# Reshaping an antibody against a heavy-metal transporting ATPase

Here is our target, from a heavy-metal cation transporting ATPase of the Bacillaceae: MKEMTIFIKEATSEQPVQTLETILMKMDGIERALVDIEDGEVKITYNENQLSQEQIFLRIKQSGMHPSDGGQ

And here is our starting antibody Fv: VH: EVQLVESGGGLVQPGGSLRLSCAASGFDFLFANMHWVRQAPGKGLEWVASIFPFDGTTSYADSVKGRFTISADTSKNTAYLQMNSLRAEDTAVYYCARSEKNGIAYWGQGTLVTVSS VL: DIQMTQSPSSLSASVGDRVTITCRASQSIDNFLAWYQQKPGKAPKLLIYSASNLQSGVPSRFSGSRSGTDFTLTISSLQPEDFATYYCQQNYNPQWTFGQGTKVEIK

The predicted pose of the binder on its target:
Amino acid sequence: MKEMTIFIKEATSEQPVQTLETILMKMDGIERALVDIEDGEVKITYNENQLSQEQIFLRIKQSGMHPSDGGQ
Amino acid sequence: EVQLVESGGGLVQPGGSLRLSCAASGFDFLFANMHWVRQAPGKGLEWVASIFPFDGTTSYADSVKGRFTISADTSKNTAYLQMNSLRAEDTAVYYCARSEKNGIAYWGQGTLVTVSS
Amino acid sequence: DIQMTQSPSSLSASVGDRVTITCRASQSIDNFLAWYQQKPGKAPKLLIYSASNLQSGVPSRFSGSRSGTDFTLTISSLQPEDFATYYCQQNYNPQWTFGQGTKVEIK
Repeated sequence: MKEMTIFIKEATSEQPVQTLETILMKMDGIERALVDIEDGEVKITYNENQLSQEQIFLRIKQSGMHPSDGGQ
Repeated sequence: EVQLVESGGGLVQPGGSLRLSCAASGFDFLFANMHWVRQAPGKGLEWVASIFPFDGTTSYADSVKGRFTISADTSKNTAYLQMNSLRAEDTAVYYCARSEKNGIAYWGQGTLVTVSS
Repeated sequence: DIQMTQSPSSLSASVGDRVTITCRASQSIDNFLAWYQQKPGKAPKLLIYSASNLQSGVPSRFSGSRSGTDFTLTISSLQPEDFATYYCQQNYNPQWTFGQGTKVEIK
């Protein structure tokens, strides 16, 4: 089990947060996603044996959101 | 509505080949984890192979590695199982399946493959 | 491979009985365990995902629990439609494995 942190500029209001949670919690390998609506920080706990960070990132992008991994 | 329809099962001799198809509808196929799960007559469930169509990531049971190939055609929303060098122990009903939320929530009705001389 | 050891292999029970089926993983799989019901001639049906979460449309008499590497499916009051074979399945590693199944028969 690993945790990743990403920032999603859309994840600062109720509707985009609900959409994001729906997308993520339907993916195999996601344990939980915690959204901080104040700044769009999303902490995702996932099974690294099944799911890569790149797969998560691309799924969010495909939904029309703008994720950032902090660049570092 | 999610639908999974398998086809391509039948009778084949040992050493032969078959290709199974799974036509999928009612969901975003590109980001769905697709699976083949088989069940020999009177036996339990055995996972065979998985694919994530978006990036083509696959995995296989040890019992089929090197003989079976799972693939996906995203333009047709169809998953395939190419089965080569078939053996009698490959005789089973083959289910197409889709997982979500860490469970196989959707199953086809299965297609029978019989490997016999 | 992660081995899933299911017990019992079969059981006989009466309508109204509490039924408990156990599954043990050969290593830690966290909560990545699912339970399925299968009736003869039919595809399996998902009952429980992530060890304890009830799938939509599944009656509340079904529940799942975890203690370490031991997982339990409980049917609180067995109904006539619950006579079936039950499988556990780990989805922690890409090499997914099922338990051998538990057949629940009417007494």

The site combines loop residues (Met1, Met27, Asp28, Gly29, Asn47, Asn49, Gln50) with helical ones (Met25, Lys26, Gln55, Leu58, Arg59, Gln62). I mark antibody residues HC for heavy chain or LC for light chain, numbered sequentially along each, so unmarked residues are the target's.

Every structure and outcome here comes from computation, not experiment. Each candidate is built on, and compared with, the best so far, which I call the working design.

## HC Phe52Asp and HC Ser99Arg

If you make HC Phe52Asp and HC Ser99Arg together, predicted binding goes down sharply. HC Phe52, in CDR-H2, rests against Gln55, and HC Ser99, in CDR-H3, hydrogen-bonds to Asp28. We trade a ring for a charge and a small hydroxyl for a long cation. The candidate cannot be placed reliably, and we cannot yet divide the blame.

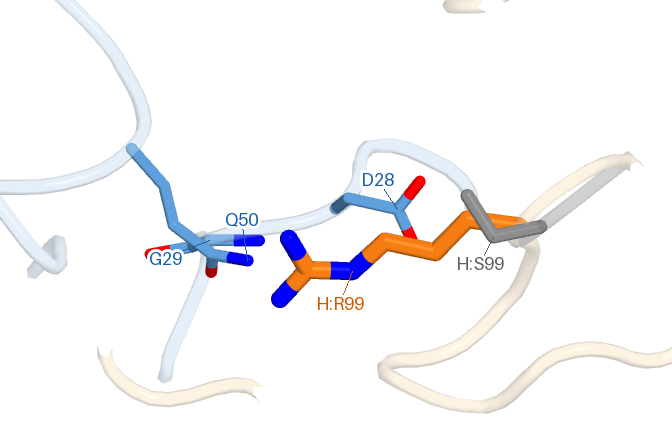
HC Ser99Arg is overlaid on the earlier pose near Asp28, Gly29 and Gln50, with the old side chain gray, the new one orange and target residues blue. Dashes in these pictures mark polar contacts in a single prediction; the description keeps to bonds found in a majority of the models.

## LC Phe32Leu

Think of LC Phe32Leu as a downgrade to predicted binding. The original CDR-L1 ring lies against Met1, Gly29 and Asn47, and with leucine the binding geometry becomes uncertain. Leucine is also hydrophobic, so the broad, flat shape may be what matters.

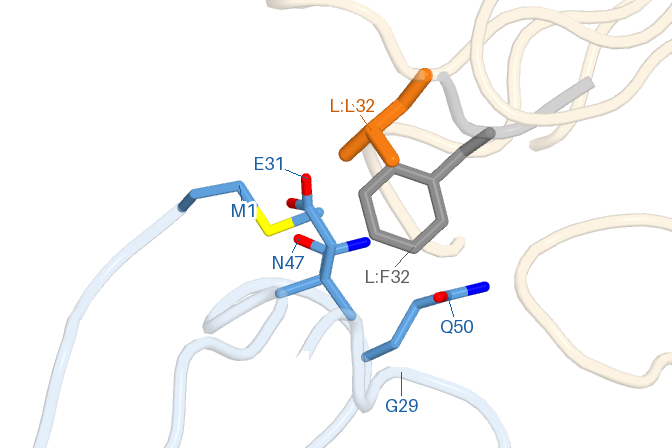
LC Phe32Leu is shown with Met1, Gly29, Glu31, Asn47 and Gln50.

## HC Phe31Tyr

Modelled with the target, the HC Phe31Tyr candidate is seemingly a weaker binder. In CDR-H1, phenylalanine leans on Arg59 and Gln62, whose long side chains offer surface for a ring. Tyrosine gives no dependable pose; perhaps its hydroxyl is hard to accommodate.

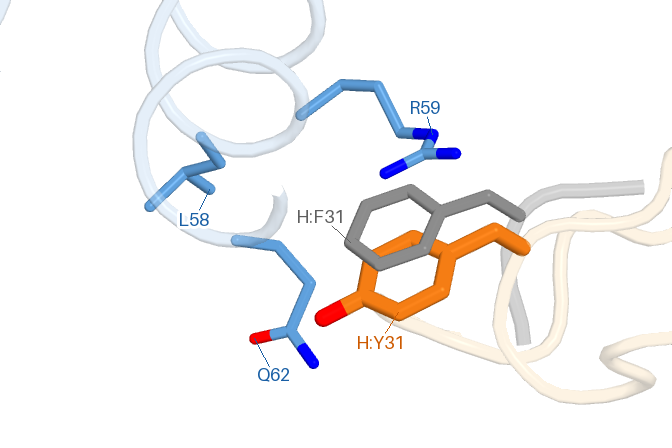
HC Phe31Tyr appears beside Leu58, Arg59 and Gln62.

## HC Ser99Arg

What HC Ser99Arg alone does to predicted binding is reduce it. Arginine might seem a natural partner for Asp28, but serine already hydrogen-bonds there, and the larger residue leaves the pose unresolved. I suspect crowding. The drop is smaller than with the earlier pair, suggesting that HC Phe52Asp does harm of its own.

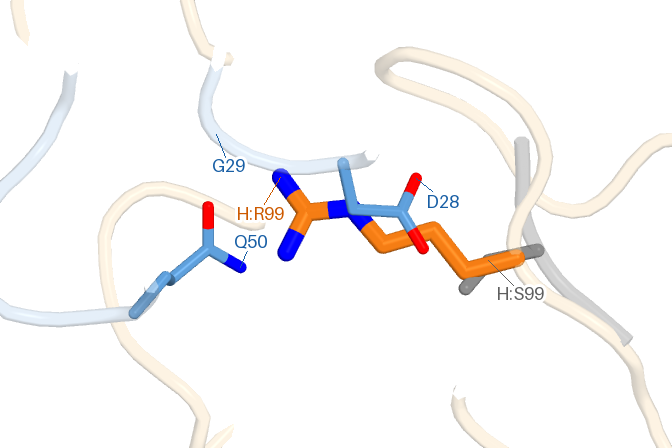
HC Ser99Arg is laid onto the earlier pose, with Asp28, Gly29 and Gln50.

## LC Asn93Tyr

LC Asn93Tyr, applied to this antibody, yields a tighter predicted binder. This CDR-L3 position exchanges its hydrogen bond to Asn49 for packing against the same residue. Next door, LC Tyr92 gains a hydrogen bond to the Met1 backbone, while the LC Asn91 backbone loses one to Gln50. Covering Asn49 with a ring may be worth more than a polar link that competes with water. This becomes the working design.

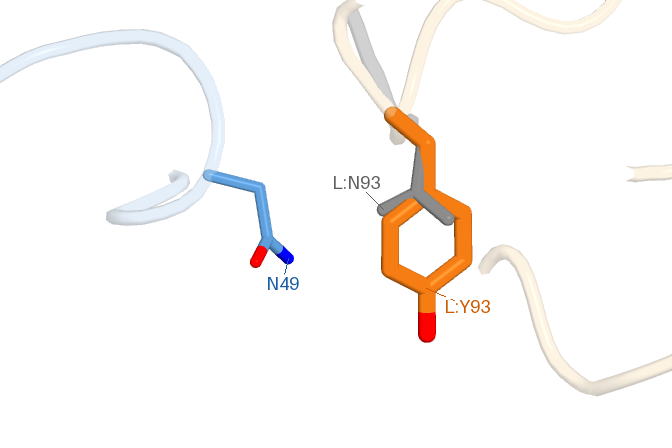
LC Asn93Tyr is shown next to Asn49.

## LC Trp96Tyr

Should LC Trp96Tyr be adopted, the target is expected to be held about equally tightly. This CDR-L3 tryptophan only grazes Gln50, whereas tyrosine hydrogen-bonds to it. Meanwhile, LC Tyr92 takes up packing on Met1 and LC Asp30 gives it up. An added hydrogen bond need not bring a net gain, and tryptophan stays.

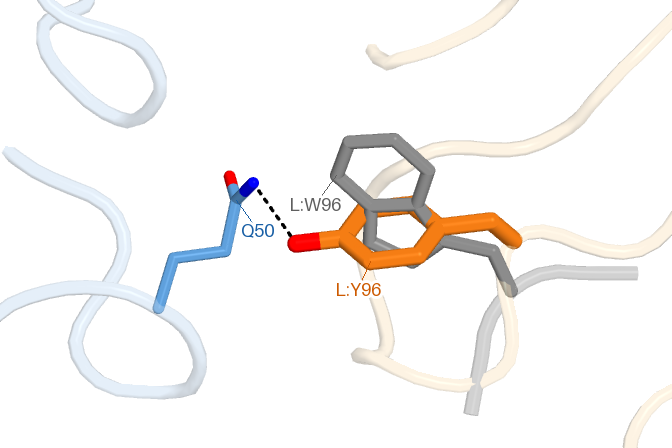
LC Trp96Tyr is drawn with Gln50.

## HC Phe31Leu and HC Asp55Glu

Make HC Phe31Leu and HC Asp55Glu, and predicted binding falls. Leucine still meets Arg59 and Gln62, and LC Tyr92 picks up Met1. But in CDR-H2, aspartate's hydrogen bond to Gln55 gives way to glutamate simply lying against Gln55 and Leu58. The lost bond or the lost ring could be responsible, and we keep neither replacement.

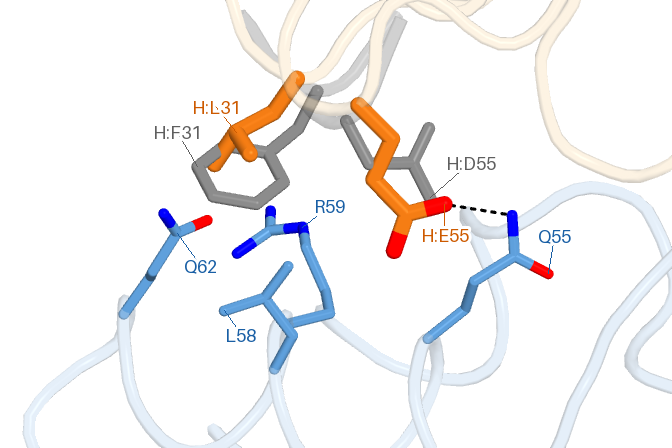
HC Phe31Leu and HC Asp55Glu appear with Gln55, Leu58, Arg59 and Gln62.

## HC Phe54Leu and HC Glu100Asp

Consider HC Phe54Leu with HC Glu100Asp a major downgrade to computed binding. HC Phe54, in CDR-H2, sits on Leu58, while HC Glu100, in CDR-H3, hydrogen-bonds to Asp28 through its backbone. Both replacements look conservative, yet no trustworthy pose emerges, and this candidate alone cannot tell us why.

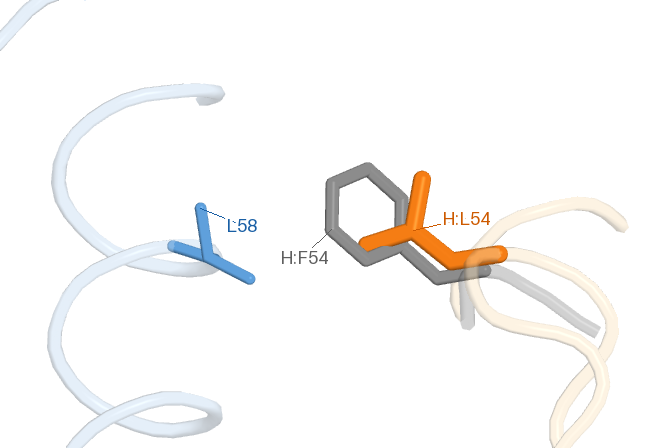
HC Phe54Leu is overlaid on the earlier pose beside Leu58.

## HC Glu100Arg

The HC Glu100Arg candidate, modelled in complex, looks like a much weaker binder. Reversing the charge near Asp28 sounds attractive, but the existing bond comes from the backbone, and the candidate has no settled placement. Glutamate may help shape the loop, although the contacts do not establish that.

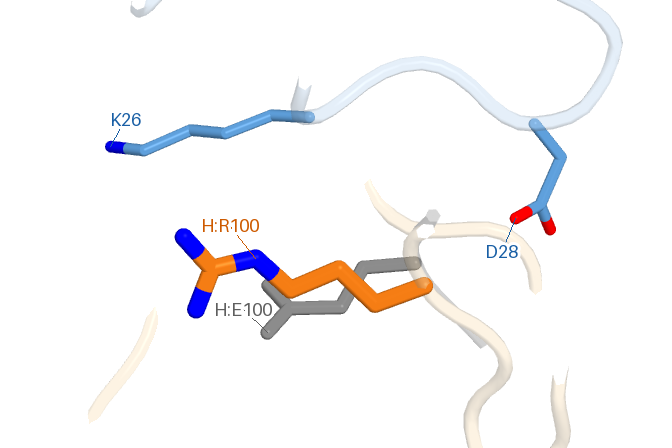
HC Glu100Arg is shown with Lys26 and Asp28.

## HC Phe52Leu and HC Asn102Thr

What HC Phe52Leu and HC Asn102Thr do to predicted binding is cut it severely. In the working design, HC Phe52 just brushes Gln55. HC Asn102, in CDR-H3, bonds through its backbone to Asp28 and through its side chain to the backbones of Gly29 and Ile30. The new pose is uncertain. Shorter, branched threonine may not reproduce that network, though leucine could contribute too.

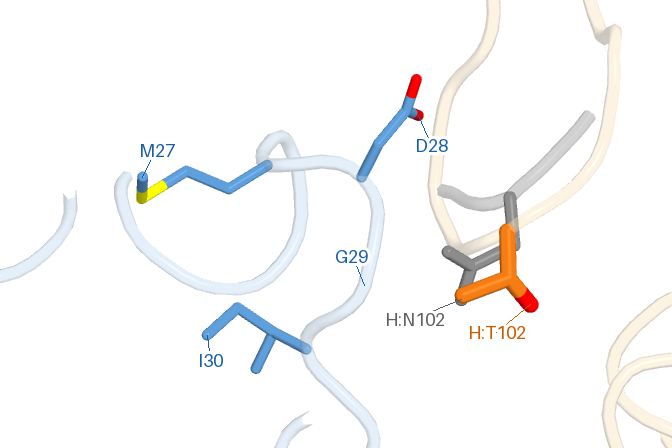
HC Asn102Thr appears alongside Met27, Asp28, Gly29 and Ile30.

## LC Phe32Tyr

Applied here, LC Phe32Tyr yields a far looser predicted binder. We keep the ring that covers Met1, Gly29 and Asn47, yet lose any convincing pose. Taken with leucine, this suggests a snug spot that suits a flat ring without a polar tip.

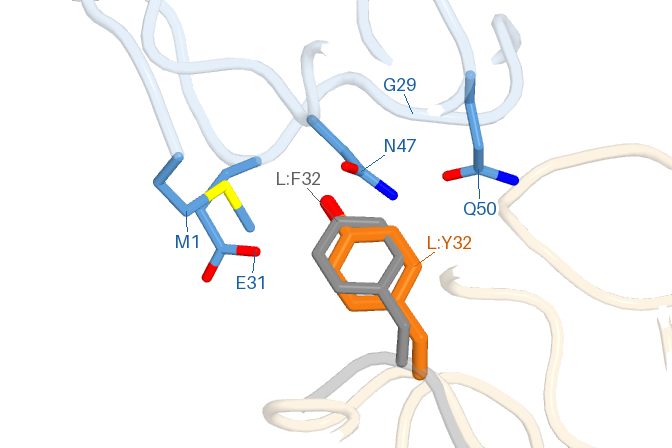
LC Phe32Tyr is drawn with Met1, Gly29, Glu31, Asn47 and Gln50.

## HC Phe54Leu and HC Lys101Arg

Should we adopt HC Phe54Leu and HC Lys101Arg, the target is predicted to be held more tightly. Leucine keeps the Leu58 contact and also reaches Gln62. In CDR-H3, arginine does what lysine did, packing on Lys26 and bonding through its backbone to the Lys26 backbone and to Asp28. HC Asn102 loses its bond to Ile30, and LC Asp30 leaves Met1.

We carry both forward without knowing which earns the gain. Since leucine is tolerated here, HC Glu100Asp becomes the likelier culprit in the earlier pairing.

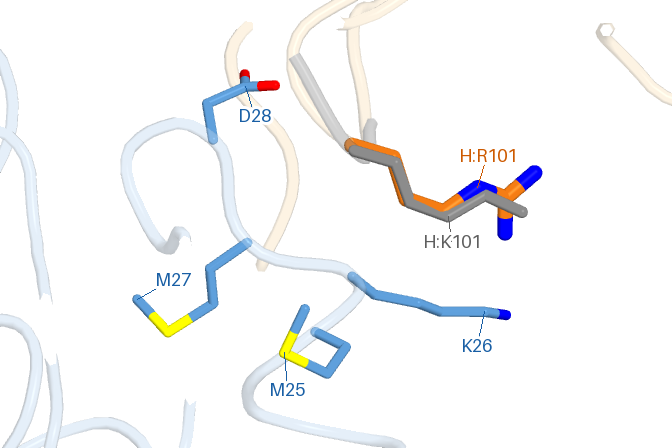
HC Lys101Arg is shown with Met25, Lys26, Met27 and Asp28.

## HC Phe52Tyr

If you make HC Phe52Tyr, predicted binding goes up. Phenylalanine packs on Gln55, whereas tyrosine makes only glancing contact with Met27, Gln55 and Arg59. A hydroxyl may suit these partly polar surroundings, but such light contacts do not really explain the gain. Tyrosine joins the working design.

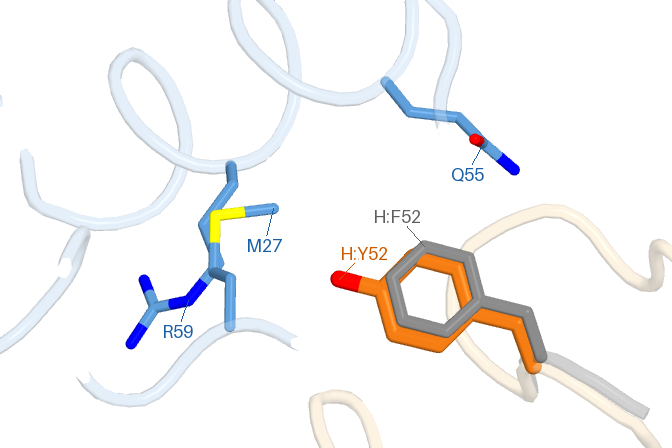
HC Phe52Tyr appears among Met27, Gln55 and Arg59.

## HC Pro53Val and LC Asn91Trp

Think of HC Pro53Val with LC Asn91Trp as an upgrade to modelled binding. Neither proline nor valine makes lasting target contact from this CDR-H2 position. In CDR-L3, asparagine skims Asn47 and Gln50, while tryptophan bonds to Asn47 through its backbone.

Elsewhere, HC Tyr52 settles onto Gln55, and HC Asn102 packs on Asp28 and hydrogen-bonds to Gln50. LC Tyr92 loses its Met1 bond and Asn47 packing, and LC Pro94 leaves Asn49. The interface seems to reseat itself, so we keep both replacements and credit neither alone.

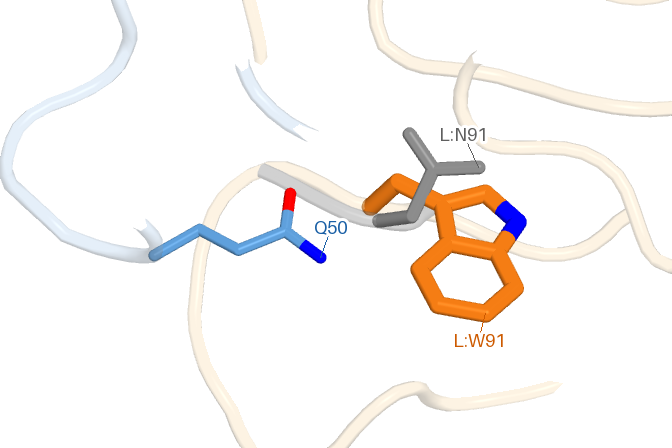
LC Asn91Trp is drawn beside Gln50.

## LC Tyr92His

In the modelled complex, the LC Tyr92His candidate seems no different as a binder. Histidine preserves the backbone hydrogen bond to Asn47 and adds one to Asn49. With the backbone making these bonds, either ring may serve. We retain tyrosine.

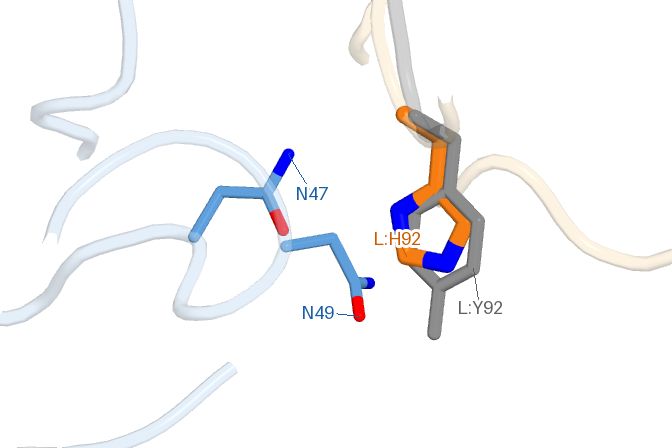
LC Tyr92His is shown with Asn47 and Asn49.

## HC Thr57Ile

What HC Thr57Ile does to expected binding is reduce it greatly. This CDR-H2 threonine scarcely reaches Gln55, and isoleucine packs against it. However, LC Trp91 loses its backbone bond to Asn47. Extra hydrophobic bulk beside a polar residue may shift the antibody, at a cost to the other chain.

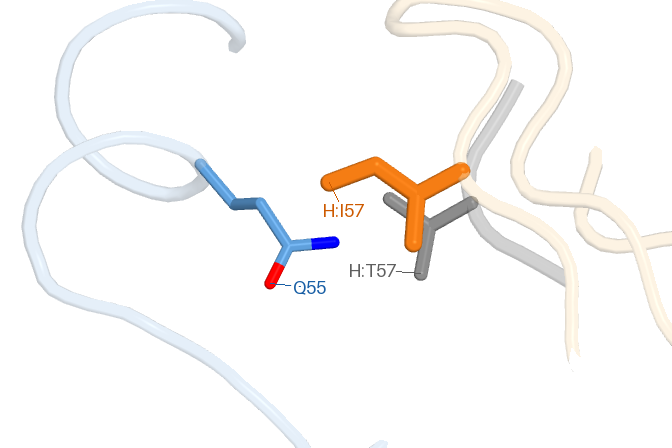
HC Thr57Ile appears next to Gln55.

## HC Phe31Ser

HC Phe31Ser, applied to the working design, yields a much looser predicted binder, with no reliable pose. Serine is probably too small to cover Arg59 and Gln62 as the ring does. With the tyrosine and leucine candidates, this points to phenylalanine as the best fit tried.

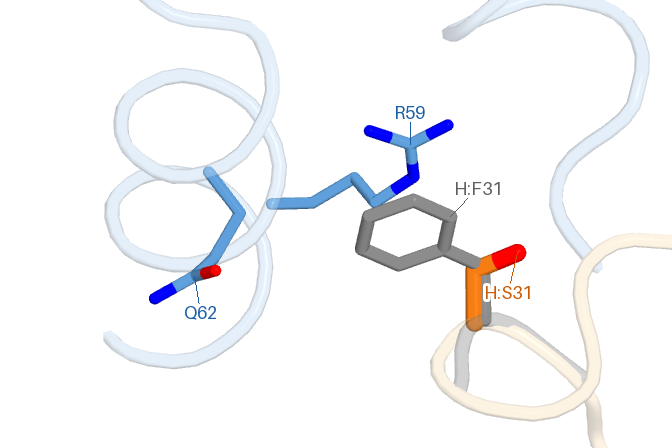
HC Phe31Ser is laid onto the earlier pose, with Arg59 and Gln62.

## HC Arg101Ala and LC Phe32Leu

Should HC Arg101Ala and LC Phe32Leu be adopted, the target is expected to be held far more weakly. Alanine removes the long side chain lying on Lys26, and leucine removes the ring on Met1 and Asn47. The pose is again undetermined. LC Phe32Leu already hurts by itself, so we cannot isolate alanine's share.

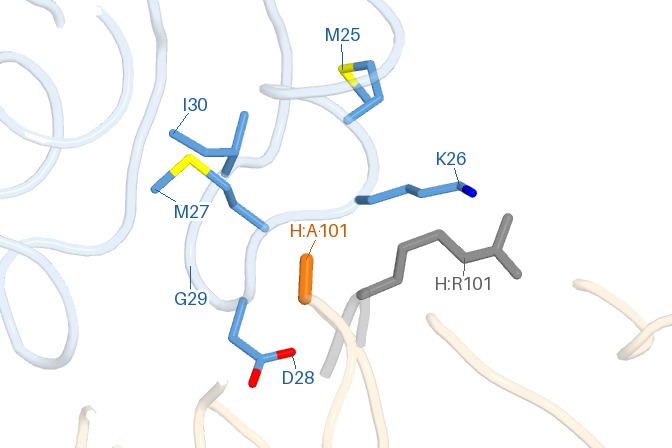
HC Arg101Ala is overlaid on the earlier pose, with target residues Met25 through Ile30.

## What this target wants

Our best design carries HC Phe52Tyr, HC Pro53Val, HC Phe54Leu, HC Lys101Arg, LC Asn91Trp and LC Asn93Tyr. It has a confidently modelled interface and is predicted to bind far better than the start.

Here is its sequence: VH: EVQLVESGGGLVQPGGSLRLSCAASGFDFLFANMHWVRQAPGKGLEWVASIYVLDGTTSYADSVKGRFTISADTSKNTAYLQMNSLRAEDTAVYYCARSERNGIAYWGQGTLVTVSS VL: DIQMTQSPSSLSASVGDRVTITCRASQSIDNFLAWYQQKPGKAPKLLIYSASNLQSGVPSRFSGSRSGTDFTLTISSLQPEDFATYYCQQWYYPQWTFGQGTKVEIK

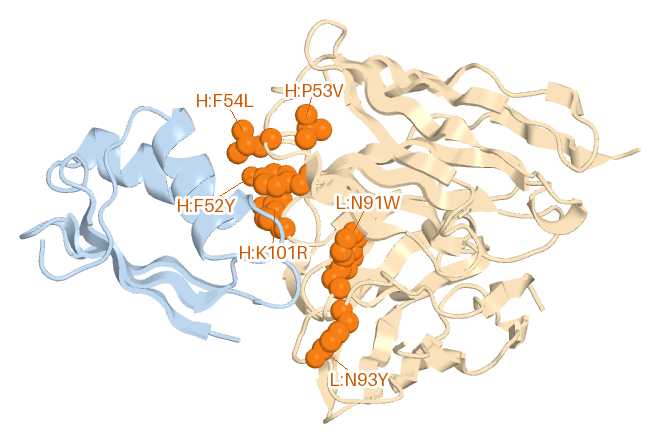
The whole final complex shows the target in pale blue, the antibody in pale orange and the changed side chains as orange spheres.

The predictions favor a polar grip on Asp28, supplied by the side chains of HC Asn33 and HC Ser99 and the backbone of HC residues 100 to 102. Keep HC Ser99 small, retain HC Glu100 and the amide of HC Asn102, and give HC position 101 a long side chain to lie along Lys26.

Around that grip, they favor packing. Plain phenylalanine suits HC position 31, against Arg59 and Gln62, and LC position 32, against Met1 and Asn47. Tyrosine suits HC position 52, beside Gln55, and LC position 93, on Asn49. HC Leu54 covers Leu58, and HC Asp55 bonds to Gln55. HC Val53 and LC Trp91 are supported only as a pair, while LC positions 92 and 96 each tolerate another ring.

Finally, the predictions argue against arginine at HC positions 99 and 100, however inviting Asp28 looks, against isoleucine at HC position 57, and against shrinking or hydroxylating either of those phenylalanines.